A binder for this site on endoribonuclease YbeY from Chloroflexota faces a mixed chemical surface. Aromatic and aliphatic side chains lie among acidic and polar ones, across strands, loops and a helical stretch. Covering nonpolar groups is generally favorable, but covering their polar neighbors strips away water, a cost that new interactions must repay.

The target sequence is: MSYEIFIHADPRYHHKIHDLEMIADTALHYLHAQPGDLTLVLADNETIQQLNNEFAGVNQPTDVLSFPNGDTDVETDRTYYGDIVLSIPFAEEQAREAGHSLKDELTLLILHGILHLLGFEHSDNRERQEMWSLQDEILAHLGSKITSPR

The starting binder, a 126-residue nanobody, is: QVQLVESGGGLVQAGGSLRLSCAASGRLFSFSVRGWYRQAPGKQRELVAAILGKGRINYGDFVKGRFTISRGNAKNTVYLQMNSLSVEDTAVYYCAASDDIFDWDGIYEASKMDYWGQGTQVTVSS

This is the structural model for those sequences.
Amino acid sequence: MSYEIFIHADPRYHHKIHDLEMIADTALHYLHAQPGDLTLVLADNETIQQLNNEFAGVNQPTDVLSFPNGDTDVETDRTYYGDIVLSIPFAEEQAREAGHSLKDELTLLILHGILHLLGFEHSDNRERQEMWSLQDEILAHLGSKITSPR
Amino acid sequence: QVQLVESGGGLVQAGGSLRLSCAASGRLFSFSVRGWYRQAPGKQRELVAAILGKGRINYGDFVKGRFTISRGNAKNTVYLQMNSLSVEDTAVYYCAASDDIFDWDGIYEASKMDYWGQGTQVTVSS
């Protein structure tokens, strides 16, 4: 099995976890990532604000946080990529403001989180273009009509 | 499945020091709560020290500056440095962890811990 996507969700959001595993799995496959696993954490604004404060020193909610790991299990030869924490209410508000669905918004946030777990950055123009091109390709592959913010 | 393994317990004279270690295997979040809890005979488990992430620490009232919890750089390990030990510190010391971050009230309480080690005995002689 190439990838295992775990969901760890606030009980209020259990009904929103359909398709999120498929989105992450598709992204990892498209990026040719080594066999490995990650967790999507579905949280509210309070939880993500507390994490943002503890780990980044920013006492504000945000849409997504990535927690890279990268450890490889010597018995299975699998990598644990890390955790992606999403605020569902923050994503809902962003989707409304952008004029697209919550699913489209979560797709963008998951793709962004995965690229960061894999070590992509937008520190120079080449990296920004490569990252955004990959996101657009994956969005199209998933059937989404939106594009990455430029 | 998460497994926690304590080491470093033993017999020590009053006034002495011990350092406990807890190694984790399996999947724990970088933002998990990790901690030490103790249980003396006939008593409930009580918080000794817990750490959220890399820096937010809560100590049990009885610690009074004698113990320090810290996180290791790798291998998801936590330590408990115990100084100025007294006979009242004799107990089984348990490592514990929790990934339940959706209810922040009482986040360090023993009842909130999802994973527990087998415990290591600390015995302080007079």

Every structure and every effect described here is computed from a model of the interface, not measured. Residues are numbered sequentially along each chain, without an antibody numbering scheme. All substitutions are in the binder, and each variant is compared with the reference, meaning the best design so far.

## Ser30→Asp

How does predicted binding shift, if at all, with Ser30→Asp?

It shifts sharply downward. Ser30, in CDR1, rests against the target's Phe67, whereas the Asp variant cannot be placed on the target with confidence. A carboxylate may be costly beside that aromatic ring, although there are no reliable new contacts to show it. Ser30 stays.

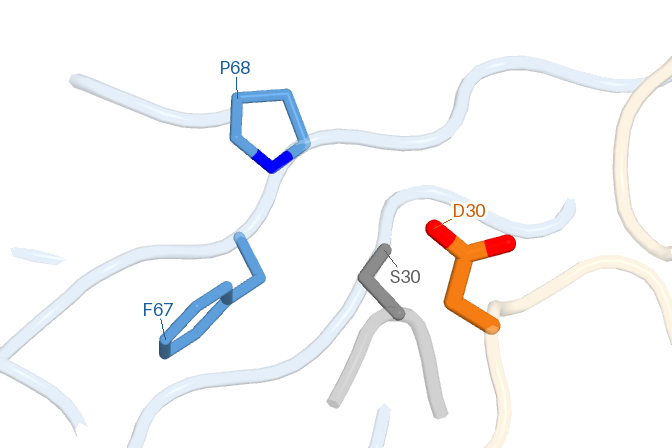
Ser30→Asp is laid onto the reference pose, with the old side chain gray, the new one orange, and target Phe67 and Pro68 blue. Here and below, any dashes link polar atoms that lie close in one sampled model; only those that persist from model to model count as bonds in the text.

## Lys54→Thr

Is Lys54→Thr likely to hurt or help the interaction?

It is predicted to hurt. The binder's Lys54, in CDR2, only grazes target Phe55. Thr lies against target Glu54 instead, while the binder's Ile101 loses its backbone hydrogen bond to target Thr47. That loss in another loop may outweigh the new contact, and Lys54 is kept.

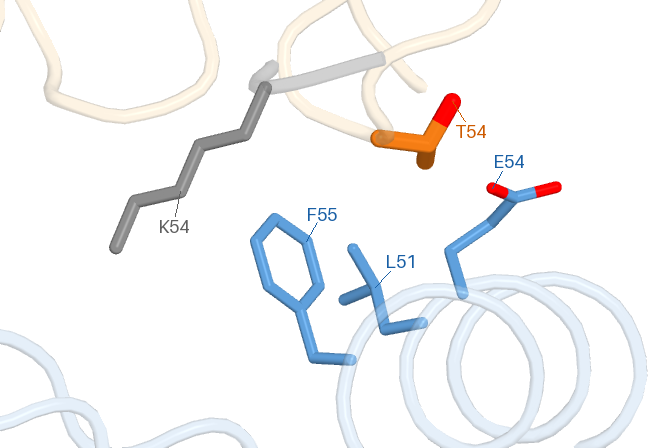
Lys54→Thr is shown near target Leu51, Glu54 and Phe55, with the old binder laid onto the new pose.

## Phe29→Arg

Where does the Phe29→Arg variant land relative to the reference?

It lands below it in predicted binding. Phe29, in CDR1, contacts target His8, Thr39, Val41 and Asp83. Arg keeps His8 and Asp83, forming a salt bridge with the latter, but gives up Thr39 and Val41. The backbone hydrogen bond from binder Ile101 to target Thr47 also goes. The charge pair apparently does not repay these losses, so the reference is unchanged.

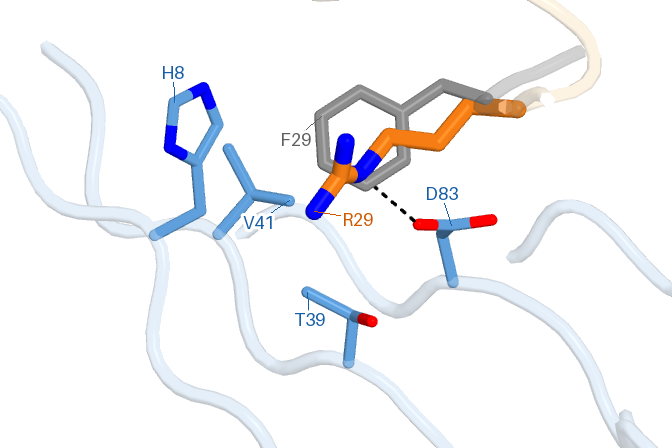
Phe29→Arg is shown with target His8, Thr39, Val41 and Asp83.

## Phe31→Asn

Is the effect of Phe31→Asn on predicted affinity enhancing, neutral or detrimental?

It is strongly detrimental. Phe31, in CDR1, sits against target Leu51, Phe55, Phe67, Asp83 and Val85, a mostly hydrophobic patch. With Asn, no dependable binding arrangement emerges. A small polar amide probably covers this patch poorly, and the substitution is dropped.

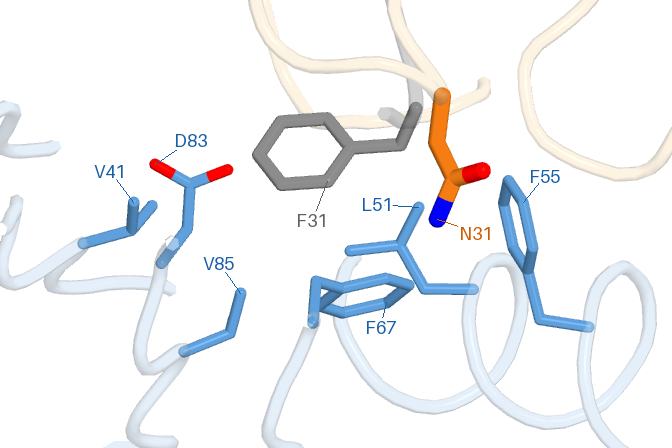
Phe31→Asn is laid onto the reference pose among target Val41, Leu51, Phe55, Phe67, Asp83 and Val85.

## Phe31→Ile

Which category fits Phe31→Ile: affinity-enhancing, affinity-reducing or affinity-neutral?

It is predicted to be affinity-enhancing. Of the ring's former target partners, Ile keeps Phe67 and Asp83, and it adds a backbone hydrogen bond to Asp83. Binder Leu52 gains contact with target Phe55, while binder Arg27, Phe29 and Ser30 lose their packing against target Tyr80, Asp83 and Phe67, respectively.

A smaller side chain that is still hydrophobic may let the backbone settle into a better position, even at the expense of some packing. This variant becomes the reference.

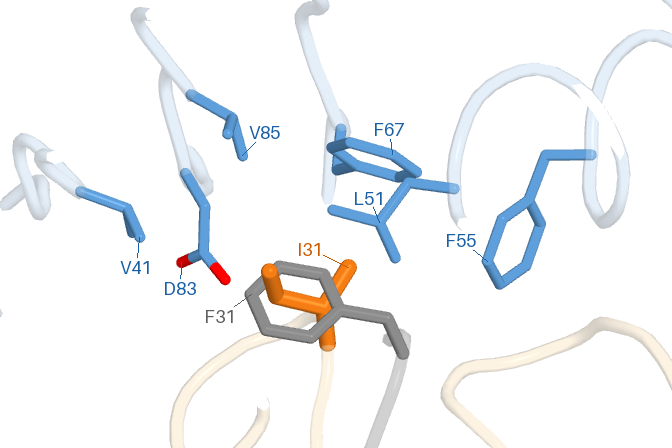
Phe31→Ile is shown among target Val41, Leu51, Phe55, Phe67, Asp83 and Val85.

## Gly53→Tyr

Is predicted binding lower or higher after Gly53→Tyr?

It is higher. Gly53, in CDR2, has no side chain and hardly reaches target Phe55. Tyr lies against target Phe55, Phe67 and Pro68 and hydrogen-bonds to the Pro68 backbone. Elsewhere, binder Arg27 gains a salt bridge with target Asp37 and regains target Tyr80.

Tyrosine seems suited to this spot because its ring covers nonpolar surface while its hydroxyl can pair with the main chain. Tyr53 joins Ile31 in the reference.

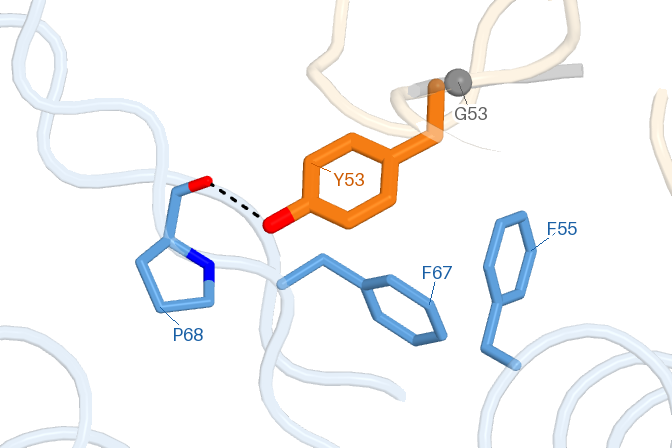
Gly53→Tyr is shown with target Phe55, Phe67 and Pro68.

## Tyr53→Gln

Which way, if any, does modelled binding shift with Tyr53→Gln?

It shifts far downward. Gln still touches target Phe55 but loses Phe67, Pro68 and the hydrogen bond. Other losses include the salt bridge from binder Arg27 to target Asp37 and the packing of binder Ile31 against target Asp83. A flexible amide probably cannot replace the ring's broad, rigid face, so Tyr53 stays.

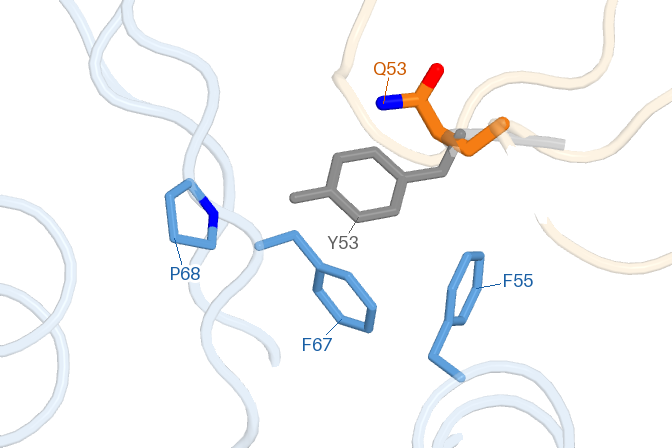
Tyr53→Gln is shown with target Phe55, Phe67 and Pro68.

## Leu28→Asp

Should Leu28→Asp be expected to help or hurt the interaction?

It is expected to hurt badly. Leu28, in CDR1, only brushes target Tyr80, yet the Asp variant has no convincing placement on the target. So light a contact does not explain the result. The leucine may help shape the loop, or a negative charge may be unwelcome near the target's acidic residues. Leu28 is kept.

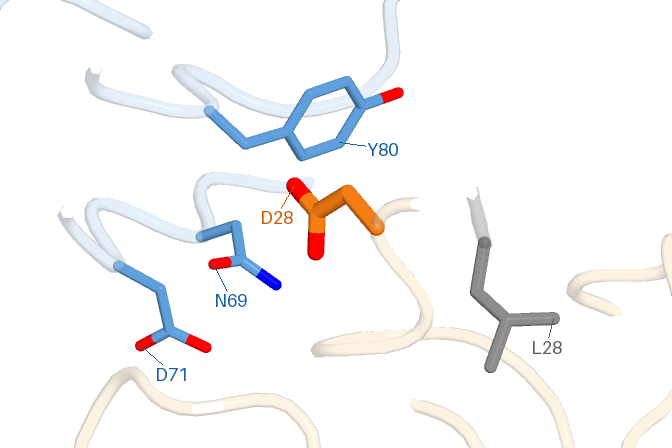
Leu28→Asp is laid onto the reference pose near target Asn69, Asp71 and Tyr80.

## Phe102→Lys

Where does Phe102→Lys place the binder relative to the reference?

It places it far below in predicted binding. Phe102, in CDR3, covers target His8, Ala9, Asp10, Val41 and Ala43. Lys trades that packing for a salt bridge with Asp10 and brings its positive charge near target Arg12. Binder Trp104 gains contacts with target Gln50 and Phe55, but lost coverage and charge repulsion plausibly dominate. Phe102 remains.

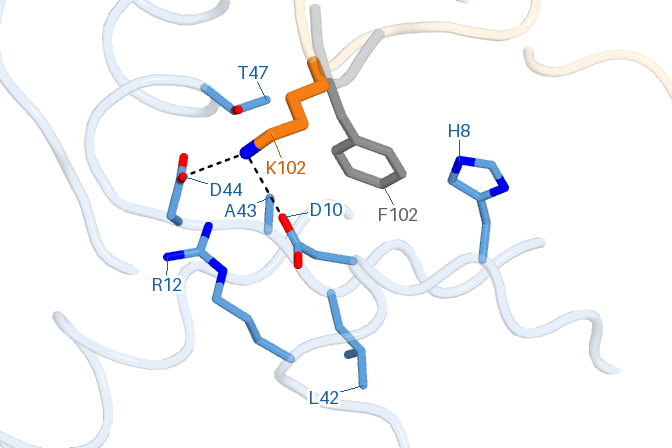
Phe102→Lys is shown with target residues including His8, Asp10, Arg12 and Ala43.

## Phe29→Gln

How is the computed effect of Phe29→Gln on affinity classified: enhancing, neutral or detrimental?

It is enhancing. In the current reference, Phe29 lies against target Phe6, His8 and Thr39. Gln instead hydrogen-bonds to His8 and contacts target Asp83. Binder Ser30 gains a hydrogen bond to target Asn69, binder Ile31 reaches target Phe55, and binder Arg56 gains a backbone hydrogen bond to target Glu54. In exchange, binder Arg27 leaves target Asp37 and Tyr80, and Ser30 loses its packing against Asp83.

Given the earlier result with Arg, this position may prefer a neutral hydrogen-bonding group to a long charged one, although the two were tried in different references. Gln29 is carried forward with Ile31 and Tyr53.

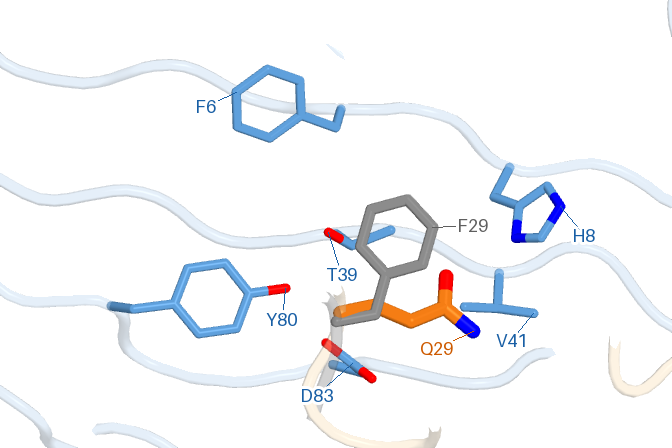
Phe29→Gln is shown with target Phe6, His8, Thr39, Val41, Tyr80 and Asp83.

## Ser30→Thr

How does expected binding shift, if at all, with Ser30→Thr?

It drops steeply. Ser30 now makes a hydrogen bond to target Asn69 and a backbone hydrogen bond to target Asp83. Thr makes neither and touches target Phe6 instead, while binder Tyr53 loses its bond to the backbone of target Pro68. Since Asp also fared badly, the position may have little room for anything larger than Ser, which stays.

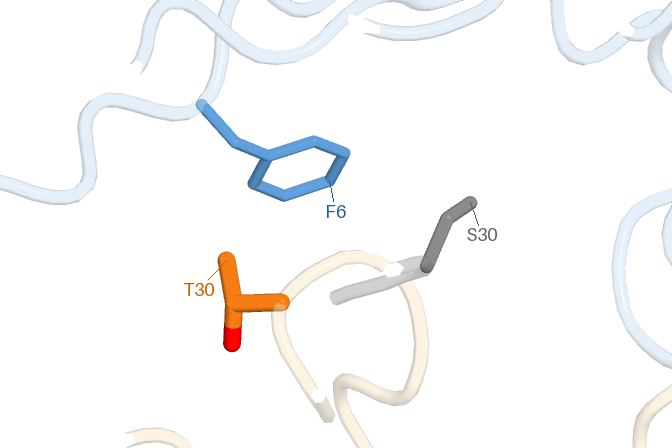
Ser30→Thr is shown beside target Phe6, with the old binder laid onto the new pose.

## Leu52→Tyr

Does Leu52→Tyr leave predicted binding lower or higher?

It leaves it much lower. Both side chains at this CDR2 position contact target Phe55. With Tyr, binder Ile31 loses Phe55 and binder Arg56 loses its backbone hydrogen bond to target Glu54, although CDR1 picks up other contacts. The larger ring may crowd its neighbors, but these mixed changes do not clearly account for so large a drop. Leu52 is retained.

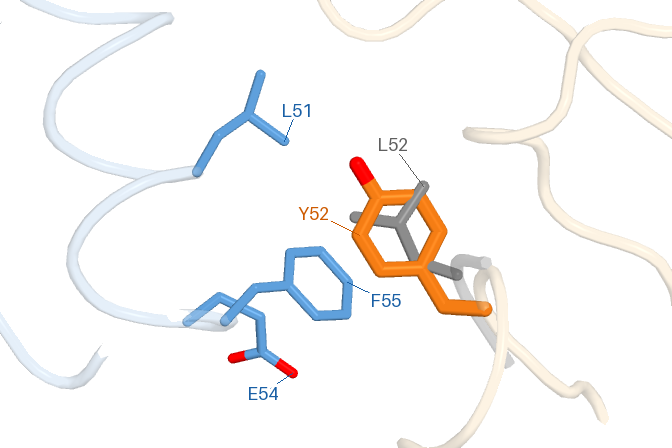
Leu52→Tyr is shown with target Leu51, Glu54 and Phe55.

## Trp104→Gln

In which direction, if any, does Trp104→Gln move predicted binding?

It moves it downward. Trp104, in CDR3, hydrogen-bonds to target Gln50 and lies against both Gln50 and Leu51. Gln keeps only the packing against Gln50. Binder Phe102 gains a backbone hydrogen bond to target Thr47, while binder Asp99 loses target His8. The indole probably helps by combining a wide nonpolar face with a hydrogen-bond donor, and Trp104 stays.

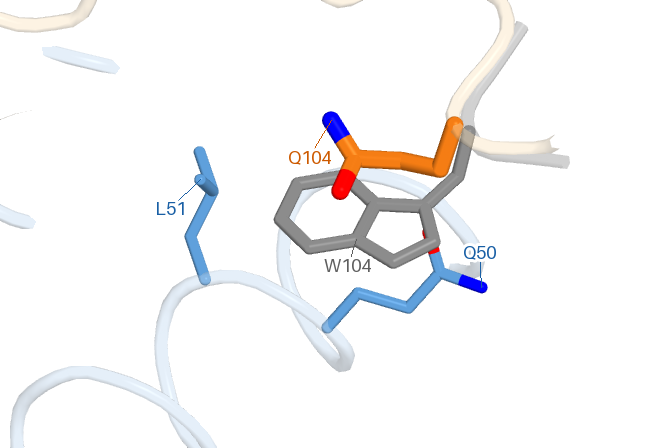
Trp104→Gln is shown with target Gln50 and Leu51.

## Arg27→Met

Is Arg27→Met likely to help or hurt the interaction?

It is predicted to hurt a great deal. Arg27, in CDR1, leans on target Phe6, whereas Met finds no consistent partner. The binder shifts on the target, and its Arg56 and Trp104 lose their hydrogen bonds to target Glu54 and Gln50, respectively. Arg27 may help set the overall orientation, and it is kept.

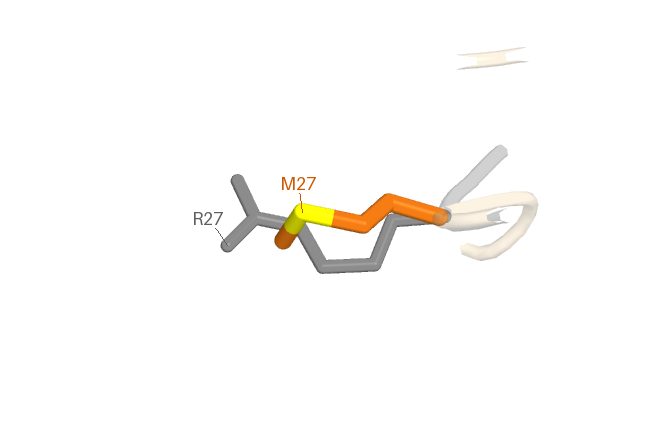
Arg27→Met is shown with the old binder laid onto the new pose and no target residue close enough to draw.

## Ile31→Lys

Where does the Ile31→Lys variant stand against the reference?

It stands far below it in predicted binding. Ile31 contacts target Leu51, Phe55, Phe67 and Asp83, with a backbone hydrogen bond to Asp83. Lys yields no trustworthy model of the complex, despite that nearby acid. Together with the Asn result, this suggests that the patch needs a nonpolar side chain. Ile31 remains.

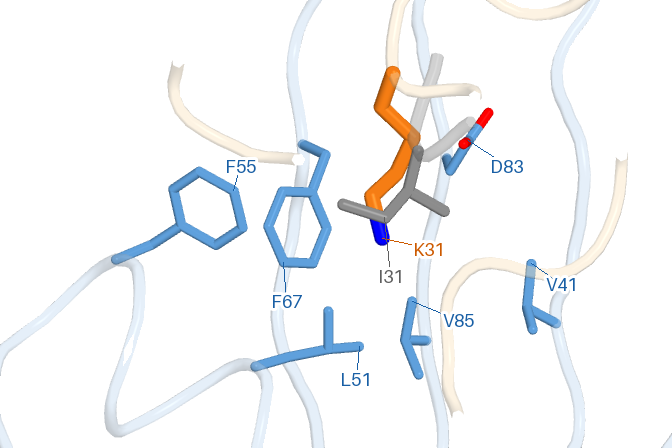
Ile31→Lys is laid onto the reference pose among target Val41, Leu51, Phe55, Phe67, Asp83 and Val85.

## Arg27→Leu

Is Arg27→Leu enhancing, neutral or detrimental for modelled affinity?

It is strongly detrimental. Leu keeps the contact with target Phe6 and adds Tyr80, but binder Gln29, Ile31 and Asp99 lose their packing against target Asp83, Phe55 and His8, respectively. With both Met and Leu faring badly, arginine's charge or reach may matter, though its contact with Phe6 does not reveal why. Arg27 stays.

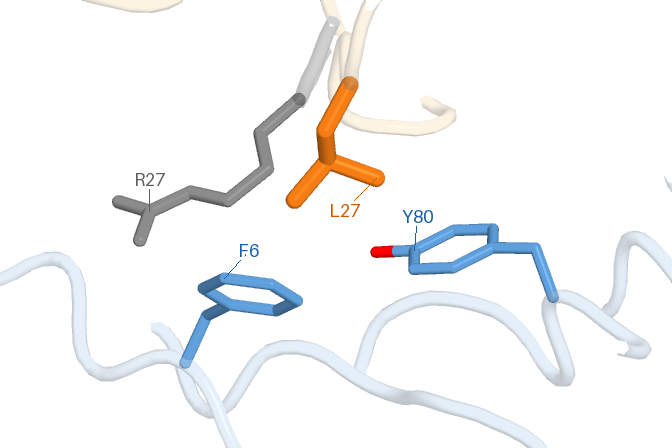
Arg27→Leu is shown with target Phe6 and Tyr80.

## Phe102→Tyr

Does Phe102→Tyr count as affinity-enhancing, affinity-reducing or affinity-neutral?

It is predicted to be strongly affinity-reducing. Tyr hydrogen-bonds to the backbone of target His8 and Leu42 and still contacts His8, Asp10 and Ala43, but loses Ala9 and Val41. The binder shifts, breaking its Asp99 contact with target His8 and its Trp104 hydrogen bond to target Gln50. Accommodating the hydroxyl may displace the ring from its nonpolar seat. Phe102 is kept.

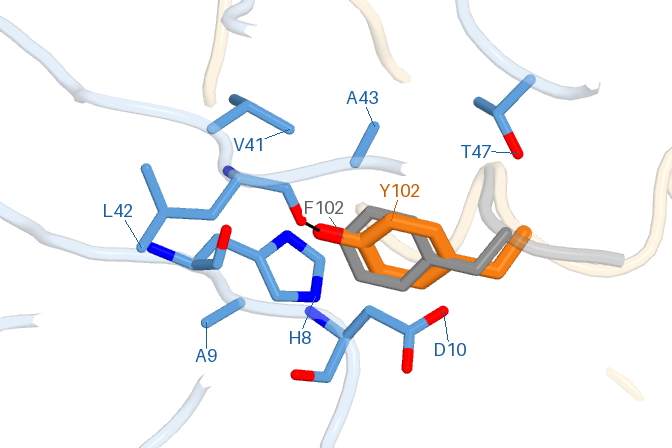
Phe102→Tyr is shown with target His8, Ala9, Asp10, Val41, Leu42, Ala43 and Thr47.

## What the predictions favor

The best design carries Phe29→Gln + Phe31→Ile + Gly53→Tyr. Its interface is modelled with confidence, and its predicted binding is far better than that of the starting nanobody.

Its sequence is: QVQLVESGGGLVQAGGSLRLSCAASGRLQSISVRGWYRQAPGKQRELVAAILYKGRINYGDFVKGRFTISRGNAKNTVYLQMNSLSVEDTAVYYCAASDDIFDWDGIYEASKMDYWGQGTQVTVSS

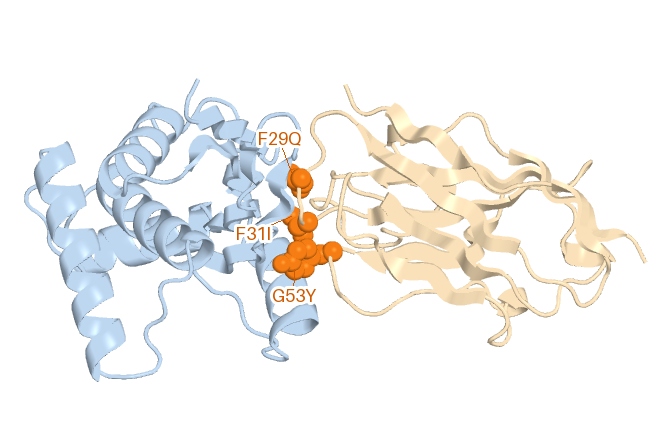
The final complex is shown with the target pale blue, the binder pale orange, and the substituted side chains Gln29, Ile31 and Tyr53 as orange spheres.

Over the target's hydrophobic patch of Leu51, Phe55 and Phe67, the predictions favor aliphatic Ile31 and Leu52 in the binder, together with Tyr53, which adds a ring and a hydrogen bond to the backbone of target Pro68. In CDR3, they favor the unadorned ring of Phe102 against target His8, Ala9, Val41 and Ala43, and the indole of Trp104 against target Gln50 and Leu51. Near target His8, Asn69 and Asp83, they favor neutral hydrogen bonding from binder Gln29 and a small Ser30, with Arg27, Leu28 and Lys54 of the binder left in place.

They disfavor acids at binder positions 28 and 30, polar or charged side chains at 31, nonpolar replacements at 27, and amides in place of the rings at 53 and 104. They also disfavor trading packing for a salt bridge at 29 or 102, and adding bulk where the fit appears close: a ring at 52, or even a methyl at 30 or a hydroxyl at 102.